The target is a bacterial BrnT family toxin.

Target sequence: MISWSRPCTFAAVHITGFHWDEGNINKSPEKHNVENWECEQIFFNEPLIILDDPKHSLTEKRWAVFGKTEAYRLIIVIFTKRGKLLRVISAIDMNQKERQFYEKNG

Starting binder: LSTVEERDKFYNFLEKIMEGMSLDEQIAFLEREYAASEKEAEENPDADVEYAFLLMFLLIELYQVKEDKKKAENQ

Computed backbone of the complex, before any changes:
Amino acid sequence: MISWSRPCTFAAVHITGFHWDEGNINKSPEKHNVENWECEQIFFNEPLIILDDPKHSLTEKRWAVFGKTEAYRLIIVIFTKRGKLLRVISAIDMNQKERQFYEKNG
Amino acid sequence: LSTVEERDKFYNFLEKIMEGMSLDEQIAFLEREYAASEKEAEENPDADVEYAFLLMFLLIELYQVKEDKKKAENQ
């Protein structure tokens, strides 16, 4: 189910929406206490730091993105691309090292 | 490796393992670990995605260190 009312686009990925199904819709809320809407929010808030797979060795490429929610929760979303849709694989809170990286480079 | 505390501890663990290695040796070590984690992810839907991320994050940091060193040497 695609639920966004406006497209999320950034130069590296060209995403127009999000892909949620039974395989991922409850994973991060239940496992990491990160809601799906929090995952979506960070793509509309700056700064947004995207880490590209440095080896590009997977048949299904993955990215990690550092961002903040509107409530200033600092999270990392690990995702893949399904056509022009972003599919969240996992979302976690930043630890101290990850926050330092985000603050330094954002 | 899903909690903040668990990742903090594991970063410290990897840094201890790499203590005494040169920058190039550290990169090679993490590249091997990252390649293994990606192969596991292709074969196992339950693979630890957060561990693969941790390795990718460290690799990108070390690549940046190497690039910064190269710039300093090139004047």

Every structure and binding effect here is a computed prediction, and none has been measured.

The first mutant has lysine in place of the binder's Glu15, which forms a salt bridge with target Lys97, and serine in place of Glu50, which hydrogen-bonds to target His32 and Ser90 and rests against Ile92. Predicted affinity turns out lower than for the parent, the best design so far, so both swaps are dropped. Lys15 now faces a like charge, and the short serine loses the hydrogen bonds. Either could account for the decline.

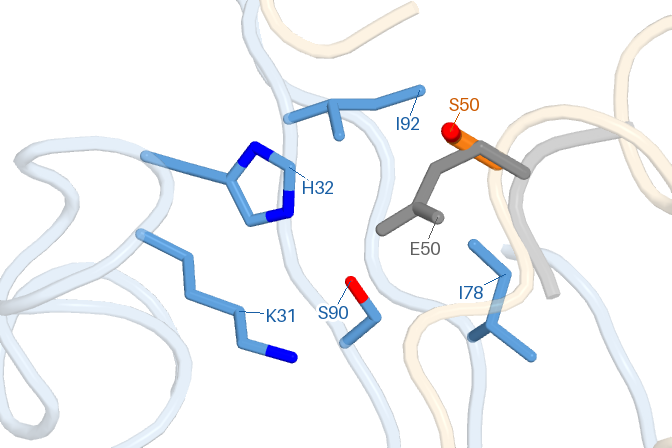
Serine (orange) in place of Glu50 (gray), with target His32, Ser90 and Ile92 in blue. Throughout, dashed lines are the polar contacts of just the one model drawn; some don't hold up in repeat predictions, and the text doesn't count them.

Next comes glutamine in place of Phe53, with methionine in place of Glu61, both on the binder's third helix. The phenylalanine sits on target Ala64, Phe66, Ile76 and Ile78, while the glutamate grazes target Phe101. The modelled effect is strongly unfavorable. No reliable bound arrangement emerges. A polar amide probably suits that hydrophobic patch poorly, though the swaps are not tested separately.

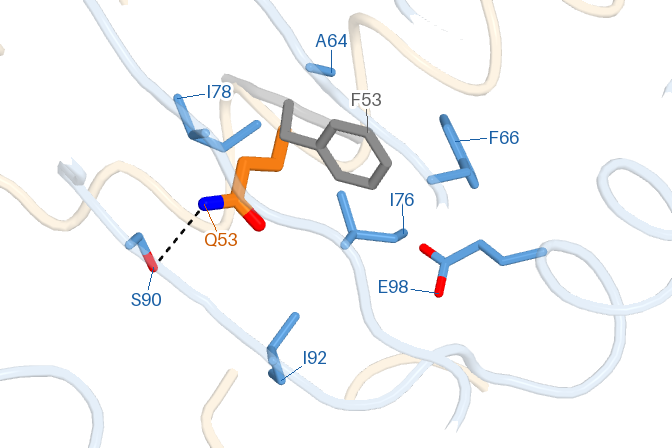
Glutamine in place of Phe53, with target Ala64, Phe66, Ile76 and Ile78.

Arginine in place of Glu42 changes a second-helix residue that touches target Leu58 and hydrogen-bonds to the Thr59 backbone. With it comes glutamate in place of the binder's own Leu58, which brushes target Lys97. Computed affinity roughly matches the parent's, and the parent stays. The new glutamate forms a salt bridge with Lys97, but the arginine makes little contact and binder Tyr11 loses some packing, so gains and losses may cancel.

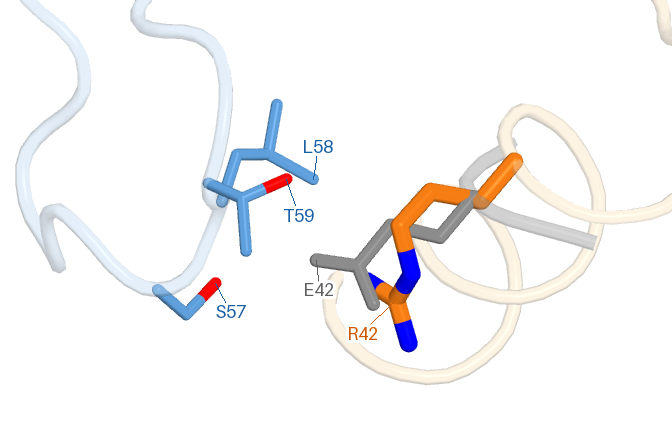
Arginine in place of Glu42, with target Ser57, Leu58 and Thr59.

Now take methionine in place of Arg7 and proline in place of Glu38. From the first helix, Arg7 lies against target Ile92, hydrogen-bonds to the Asp93 backbone and pairs with Glu98. Glu38 hydrogen-bonds to target Ser57 and touches Leu58, close to the like charge of Asp53. The prediction flags this mutant as probably looser than the parent. Methionine keeps only a faint touch on Ile92, and proline has no lasting contact. The lost polar bonds may matter, as may proline's tendency to disrupt a helix.

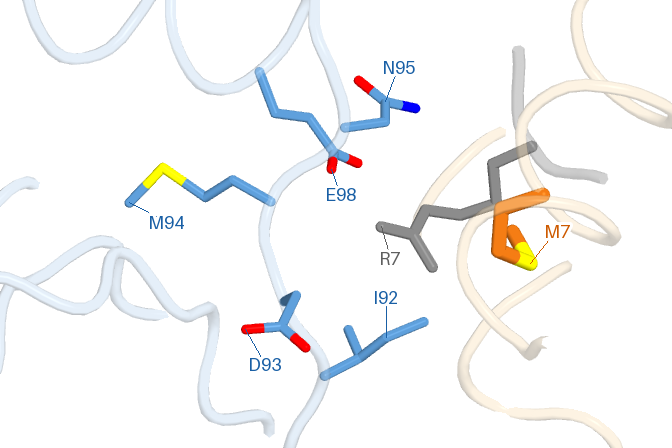
Methionine in place of Arg7, with target Ile92, Asp93 and Glu98.

Threonine in place of Glu50 and isoleucine in place of Phe53 alter both the partner of target His32 and Ser90 and the ring on the hydrophobic patch. Predicted affinity turns out far lower. The binder cannot be placed with confidence, so its new contacts are unknown. Both replacements are shorter and branched near the backbone, which could cost reach and helix stability.

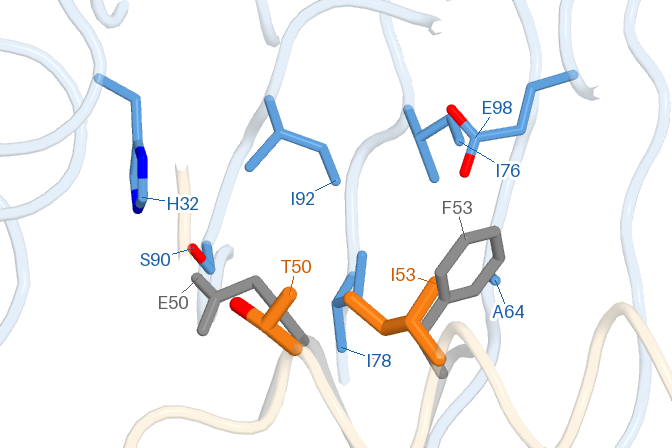
Isoleucine in place of Phe53 and threonine in place of Glu50, with target His32, Ile76, Ile78 and Ser90.

Another mutant puts tyrosine in place of Arg7, the partner of target Asp93 and Glu98, and aspartate in place of Glu38, the partner of target Ser57. For binding, the pair computes as highly unfavorable. There is no trustworthy structure to inspect. Tyrosine, like methionine, lacks the positive charge that complements Glu98, which is one possible cause.

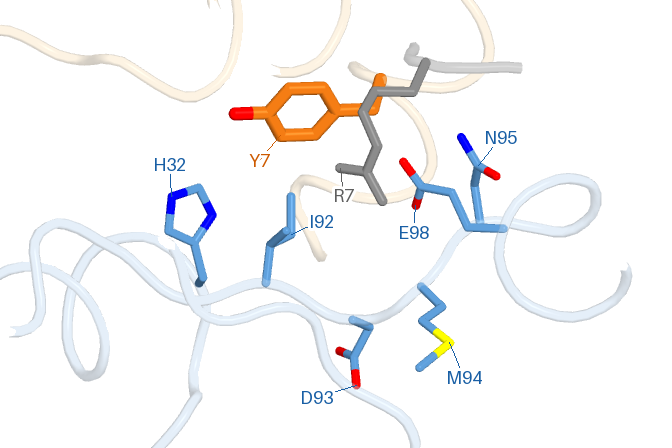
Tyrosine in place of Arg7, with target Ile92, Asp93 and Glu98.

Isoleucine in place of Val49, which touches target Ile78 and Ile89, is paired with tyrosine in place of Phe53 on the hydrophobic patch. Expected affinity is about level with the parent's, and neither swap is kept. Isoleucine holds the same contacts. Tyrosine still covers the patch, reaches target Ile92 and hydrogen-bonds to Glu98. Keeping an aromatic ring probably explains the tolerance.

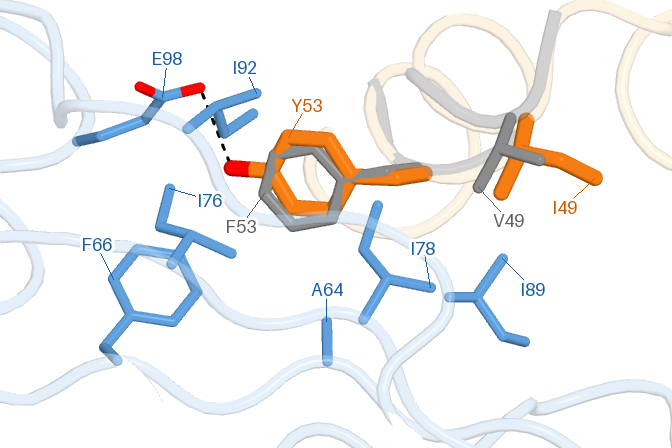
Tyrosine in place of Phe53 and isoleucine in place of Val49, with target Phe66, Ile78, Ile89 and Glu98.

Leucine in place of Glu38 and arginine in place of Glu42 remove the binder acids that hydrogen-bond to the target loop at Ser57 and Thr59. The mutant is predicted to be practically indistinguishable from the parent, which stays. Leucine rests on target Leu58, and arginine skims Ser57. These hydrogen bonds may be dispensable, or relief of the repulsion with target Asp53 may offset their loss.

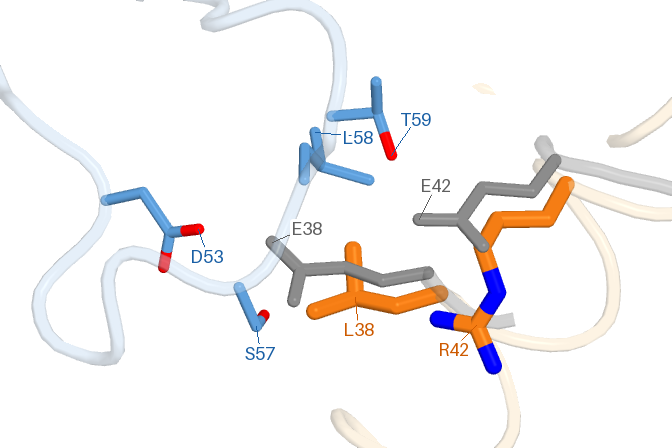
Leucine in place of Glu38 and arginine in place of Glu42, with target Asp53, Ser57, Leu58 and Thr59.

Lysine in place of Val4, which lies against target Asp93 and Asn95, accompanies tyrosine in place of Phe53 on the patch. Modelled affinity turns out essentially unchanged, so the starting design remains the parent. Tyrosine again bonds to target Glu98. Lysine adds contact with target Met94 but approaches the positive Arg99, perhaps cancelling any benefit.

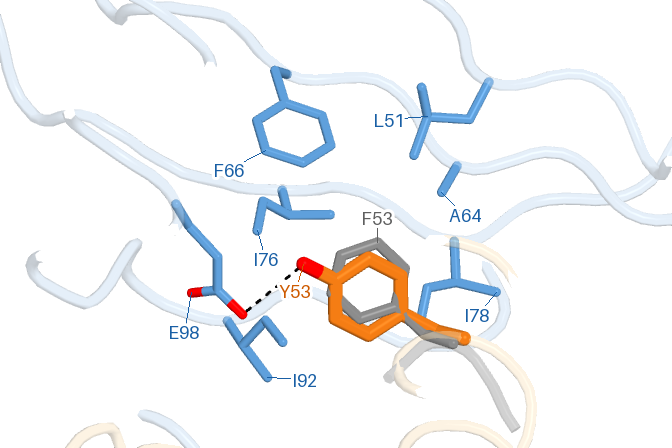
Tyrosine in place of Phe53, with target Phe66, Ile76, Ile92 and Glu98.

Farther along the third helix, methionine goes in place of both Glu61, which grazes target Phe101, and Gln64, which has no consistent partner. The predicted effect is favorable, and this mutant becomes the parent. Both methionines lightly touch Phe101, and Met64 also brushes target Trp4 and Asn105. Elsewhere, binder Tyr34 gains target Ile2 and binder Phe53 gains target Leu51 and Glu98, while a salt bridge to target Lys55 disappears. Nonpolar side chains plausibly suit this aromatic edge, but such light contacts explain the gain only partly, and neither swap can claim it alone.

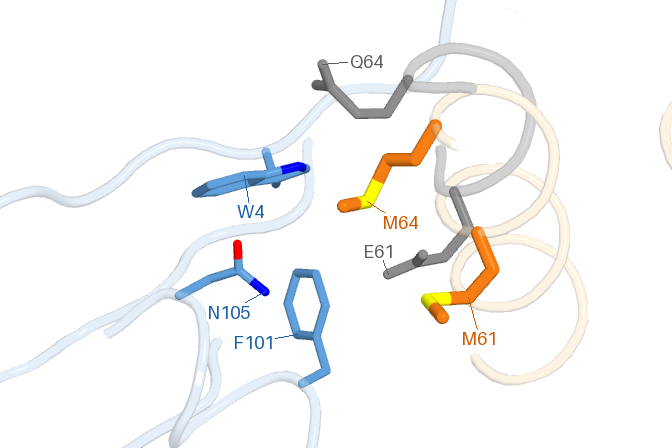
Methionine in place of Gln64 and Glu61, with target Trp4, Phe101 and Asn105.

On this parent, serine goes in place of Asp8, which touches and hydrogen-bonds to target Asn95, and leucine in place of Ile60, now against target Ile2, Ser3, Trp4 and Phe101. Computed affinity about matches the parent's, and the pair is set aside. Serine preserves the hydrogen bond, while leucine trades target Ile2 for Leu51. Each seems to do much the same job as before.

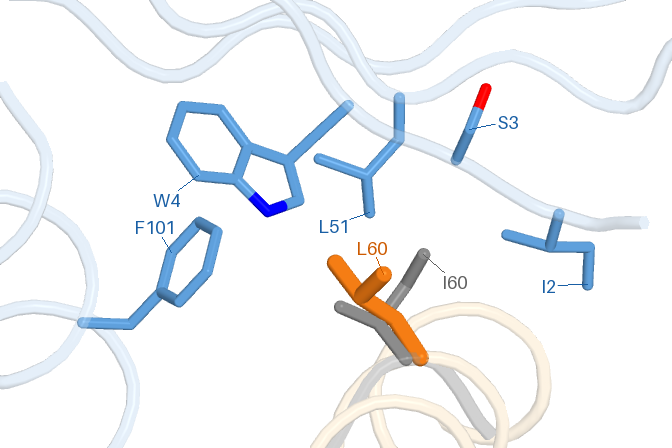
Leucine in place of Ile60, with target Ile2, Trp4, Leu51 and Phe101.

Alanine in place of Glu50, the partner of target His32 and Ser90, comes with glutamine in place of Met61, which skims target Phe101. This mutant is flagged as probably looser in the prediction. Alanine only brushes target Ile78 and Ile92, and glutamine stays marginal near Lys97 and Phe101. As with serine at position 50, the hydrogen bonds vanish, which makes them a likely cause, though losing the methionine may contribute.

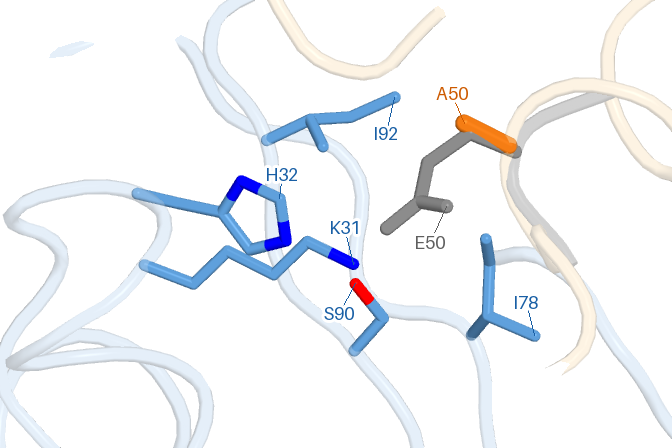
Alanine in place of Glu50, with target His32, Ile78, Ser90 and Ile92.

Consider arginine in place of Lys39, which has no stable target contact, and glycine in place of Phe53 at the heart of the hydrophobic patch. Predicted affinity turns out much lower. Arginine also finds no partner, and glycine scarcely reaches target Ile78. Removing the ring probably leaves the patch uncovered, and glycine may loosen the helix too.

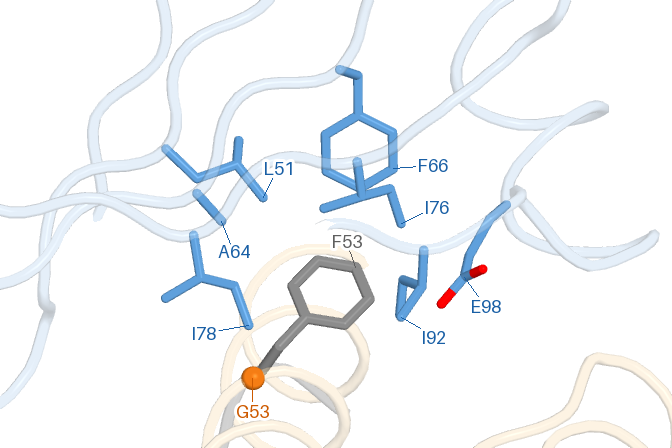
Glycine in place of Phe53, with target Leu51, Phe66, Ile76 and Ile78.

The next mutant carries lysine in place of Tyr34 and glutamine in place of Leu59. The second-helix tyrosine lies against target Ile2 and Asp53 and hydrogen-bonds to the latter, while the leucine just reaches Ile2. The computed effect is strongly unfavorable. The binder shifts on the target, with Lys34 disengaged and Gln59 against target Trp4, and its first helix loses hydrogen bonds to target Asn95 and Glu98. One or both original residues may help seat the helices.

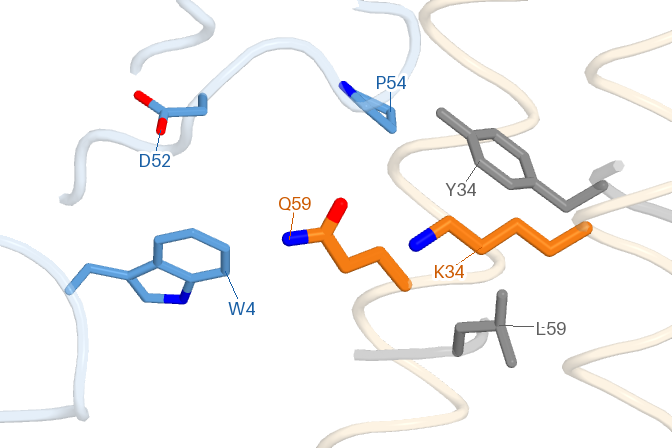
Lysine in place of Tyr34 and glutamine in place of Leu59, with target Trp4, Asp52 and Pro54 and the old binder overlaid on the new pose.

In the first helix, proline goes in place of Val4, which touches target Asp93 and Asn95, and serine in place of Asp8, which bonds to Asn95. Predicted affinity rises above the parent's, and both swaps are carried forward. Proline adds target Met94, and serine keeps the hydrogen bond. Proline often fits near the start of a helix and may steady this one. Lysine also reached Met94 without a gain, so that contact is an incomplete explanation, and neither swap is tested alone.

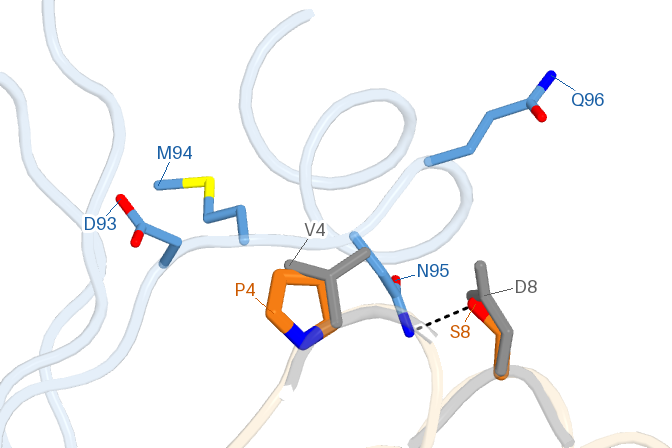
Proline in place of Val4 and serine in place of Asp8, with target Asp93, Met94 and Asn95.

Glutamine in place of Phe53, on the hydrophobic patch, is now combined with leucine in place of Tyr63, which rests on target Met1 and Ile2. The prediction flags the pair as probably far looser than the parent. Glutamine retains only target Ile78, and leucine moves to Trp4. The poorly covered patch again suggests a need for a ring at position 53, although losing Tyr63 may add to the cost.

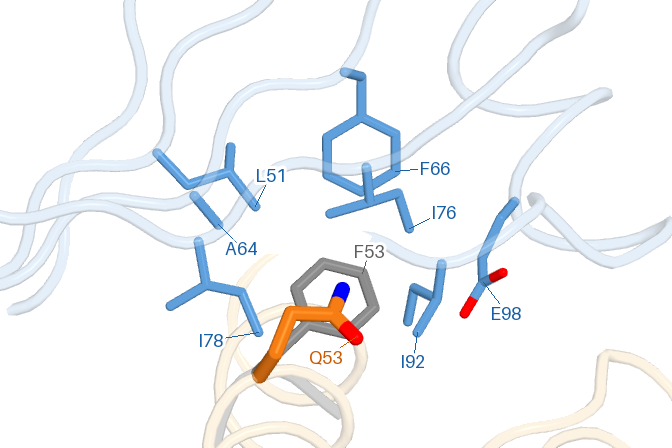
Glutamine in place of Phe53, with target Leu51, Phe66, Ile76 and Ile78.

Leucine goes in place of both Phe57 and Ile60. The phenylalanine contacts target Phe66, Lys97, Glu98 and Phe101, and the isoleucine contacts target Ile2, Ser3, Trp4, Leu51 and Phe101. Modelled affinity turns out far lower. The binder repositions, with Leu57 on target Phe66 and Ile76, and Leu60 on target Leu51, Asp52 and Asp53. Leucine at 60 was tolerated in an earlier parent, so suspicion falls on the lost ring at 57.

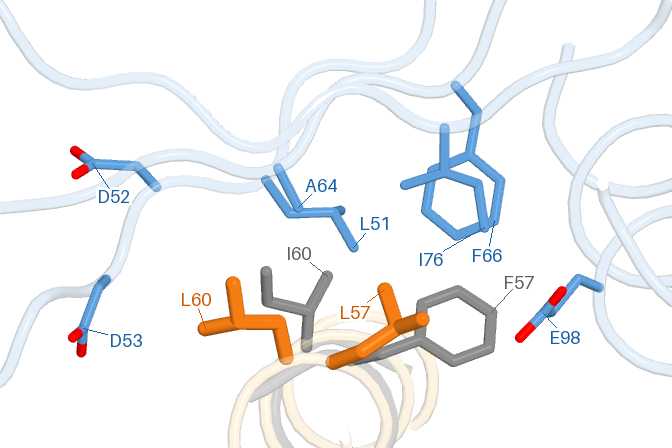
Leucine in place of Ile60 and Phe57, with target Leu51, Asp53, Phe66 and Ile76 and the old binder overlaid on the new pose.

Lysine in place of Asp68, which has no regular target partner, joins glutamine in place of the patch-covering Phe53. The expected effect on binding is very unfavorable. No dependable complex is predicted. Glutamine at 53 fares badly with every companion swap tried, which points to it as the common cause.

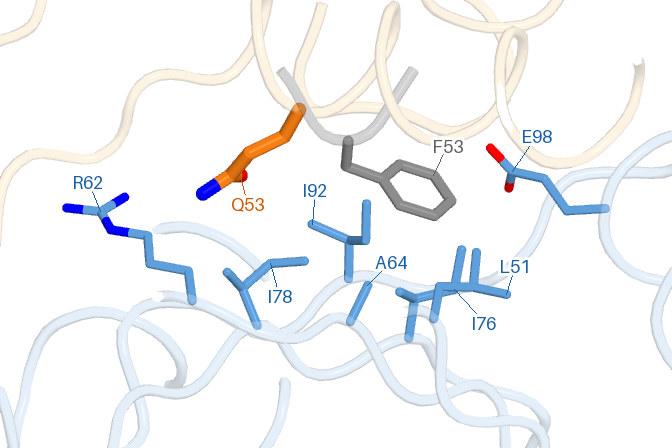
Glutamine in place of Phe53, with target Leu51, Ala64, Ile76 and Ile78.

Leucine goes in place of Ser2, which touches target His32 from the binder's opening loop, and in place of Ala41, which grazes target Leu58 and Arg62. Computed affinity falls far below the parent's. Binder Leu2 only brushes target Ile92, while Leu41 lies on target Pro54 and Lys55, and binder Ser8 loses its bond to target Asn95. Extra bulk at either site may disturb the fit.

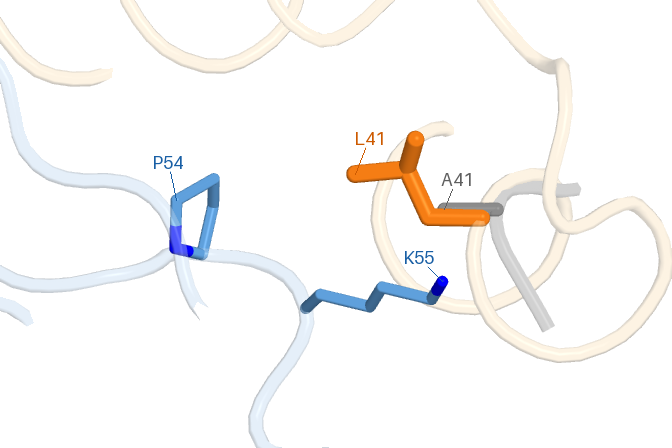
Leucine in place of Ala41, with target Pro54 and Lys55 and the old binder overlaid on the new pose.

The best design overall has proline in place of Val4, serine in place of Asp8, and methionine in place of both Glu61 and Gln64. It is predicted to bind far better than the start, with a confidently modelled interface.

Final binder: LSTPEERSKFYNFLEKIMEGMSLDEQIAFLEREYAASEKEAEENPDADVEYAFLLMFLLIMLYMVKEDKKKAENQ

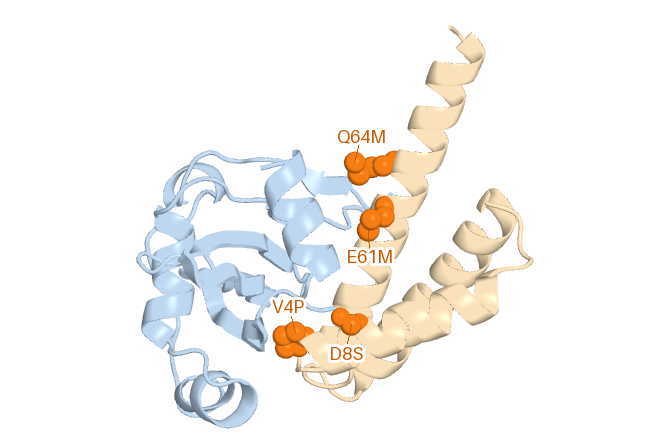
The whole final complex, with the target pale blue, the binder pale orange and side chains that differ from the start as orange spheres.

The predictions favor a binder whose third helix lays aromatic rings on the target's hydrophobic surface. That means phenylalanine or tyrosine at 53, over target Ala64, Phe66, Ile76 and Ile78, and probably phenylalanine at 57, against target Phe66 and Phe101. Aliphatic side chains at binder positions 49 and 60 flank these rings. Around this core, the favored designs keep Glu50 for target His32 and Ser90, Arg7 for target Asp93 and Glu98, and Tyr34 for target Ile2 and Asp53.

The predicted gains come at the edges and in pairs: methionines at binder positions 61 and 64, and proline at 4 with serine at 8. Positions 38 and 42 tolerate leucine and arginine without benefit. Allowing for the fact that every swap has a companion, the predictions argue against nonaromatic residues at 53 or 57, shorter side chains at 50, removing the charge at 7 or the tyrosine at 34, and enlarging positions 2 and 41 together.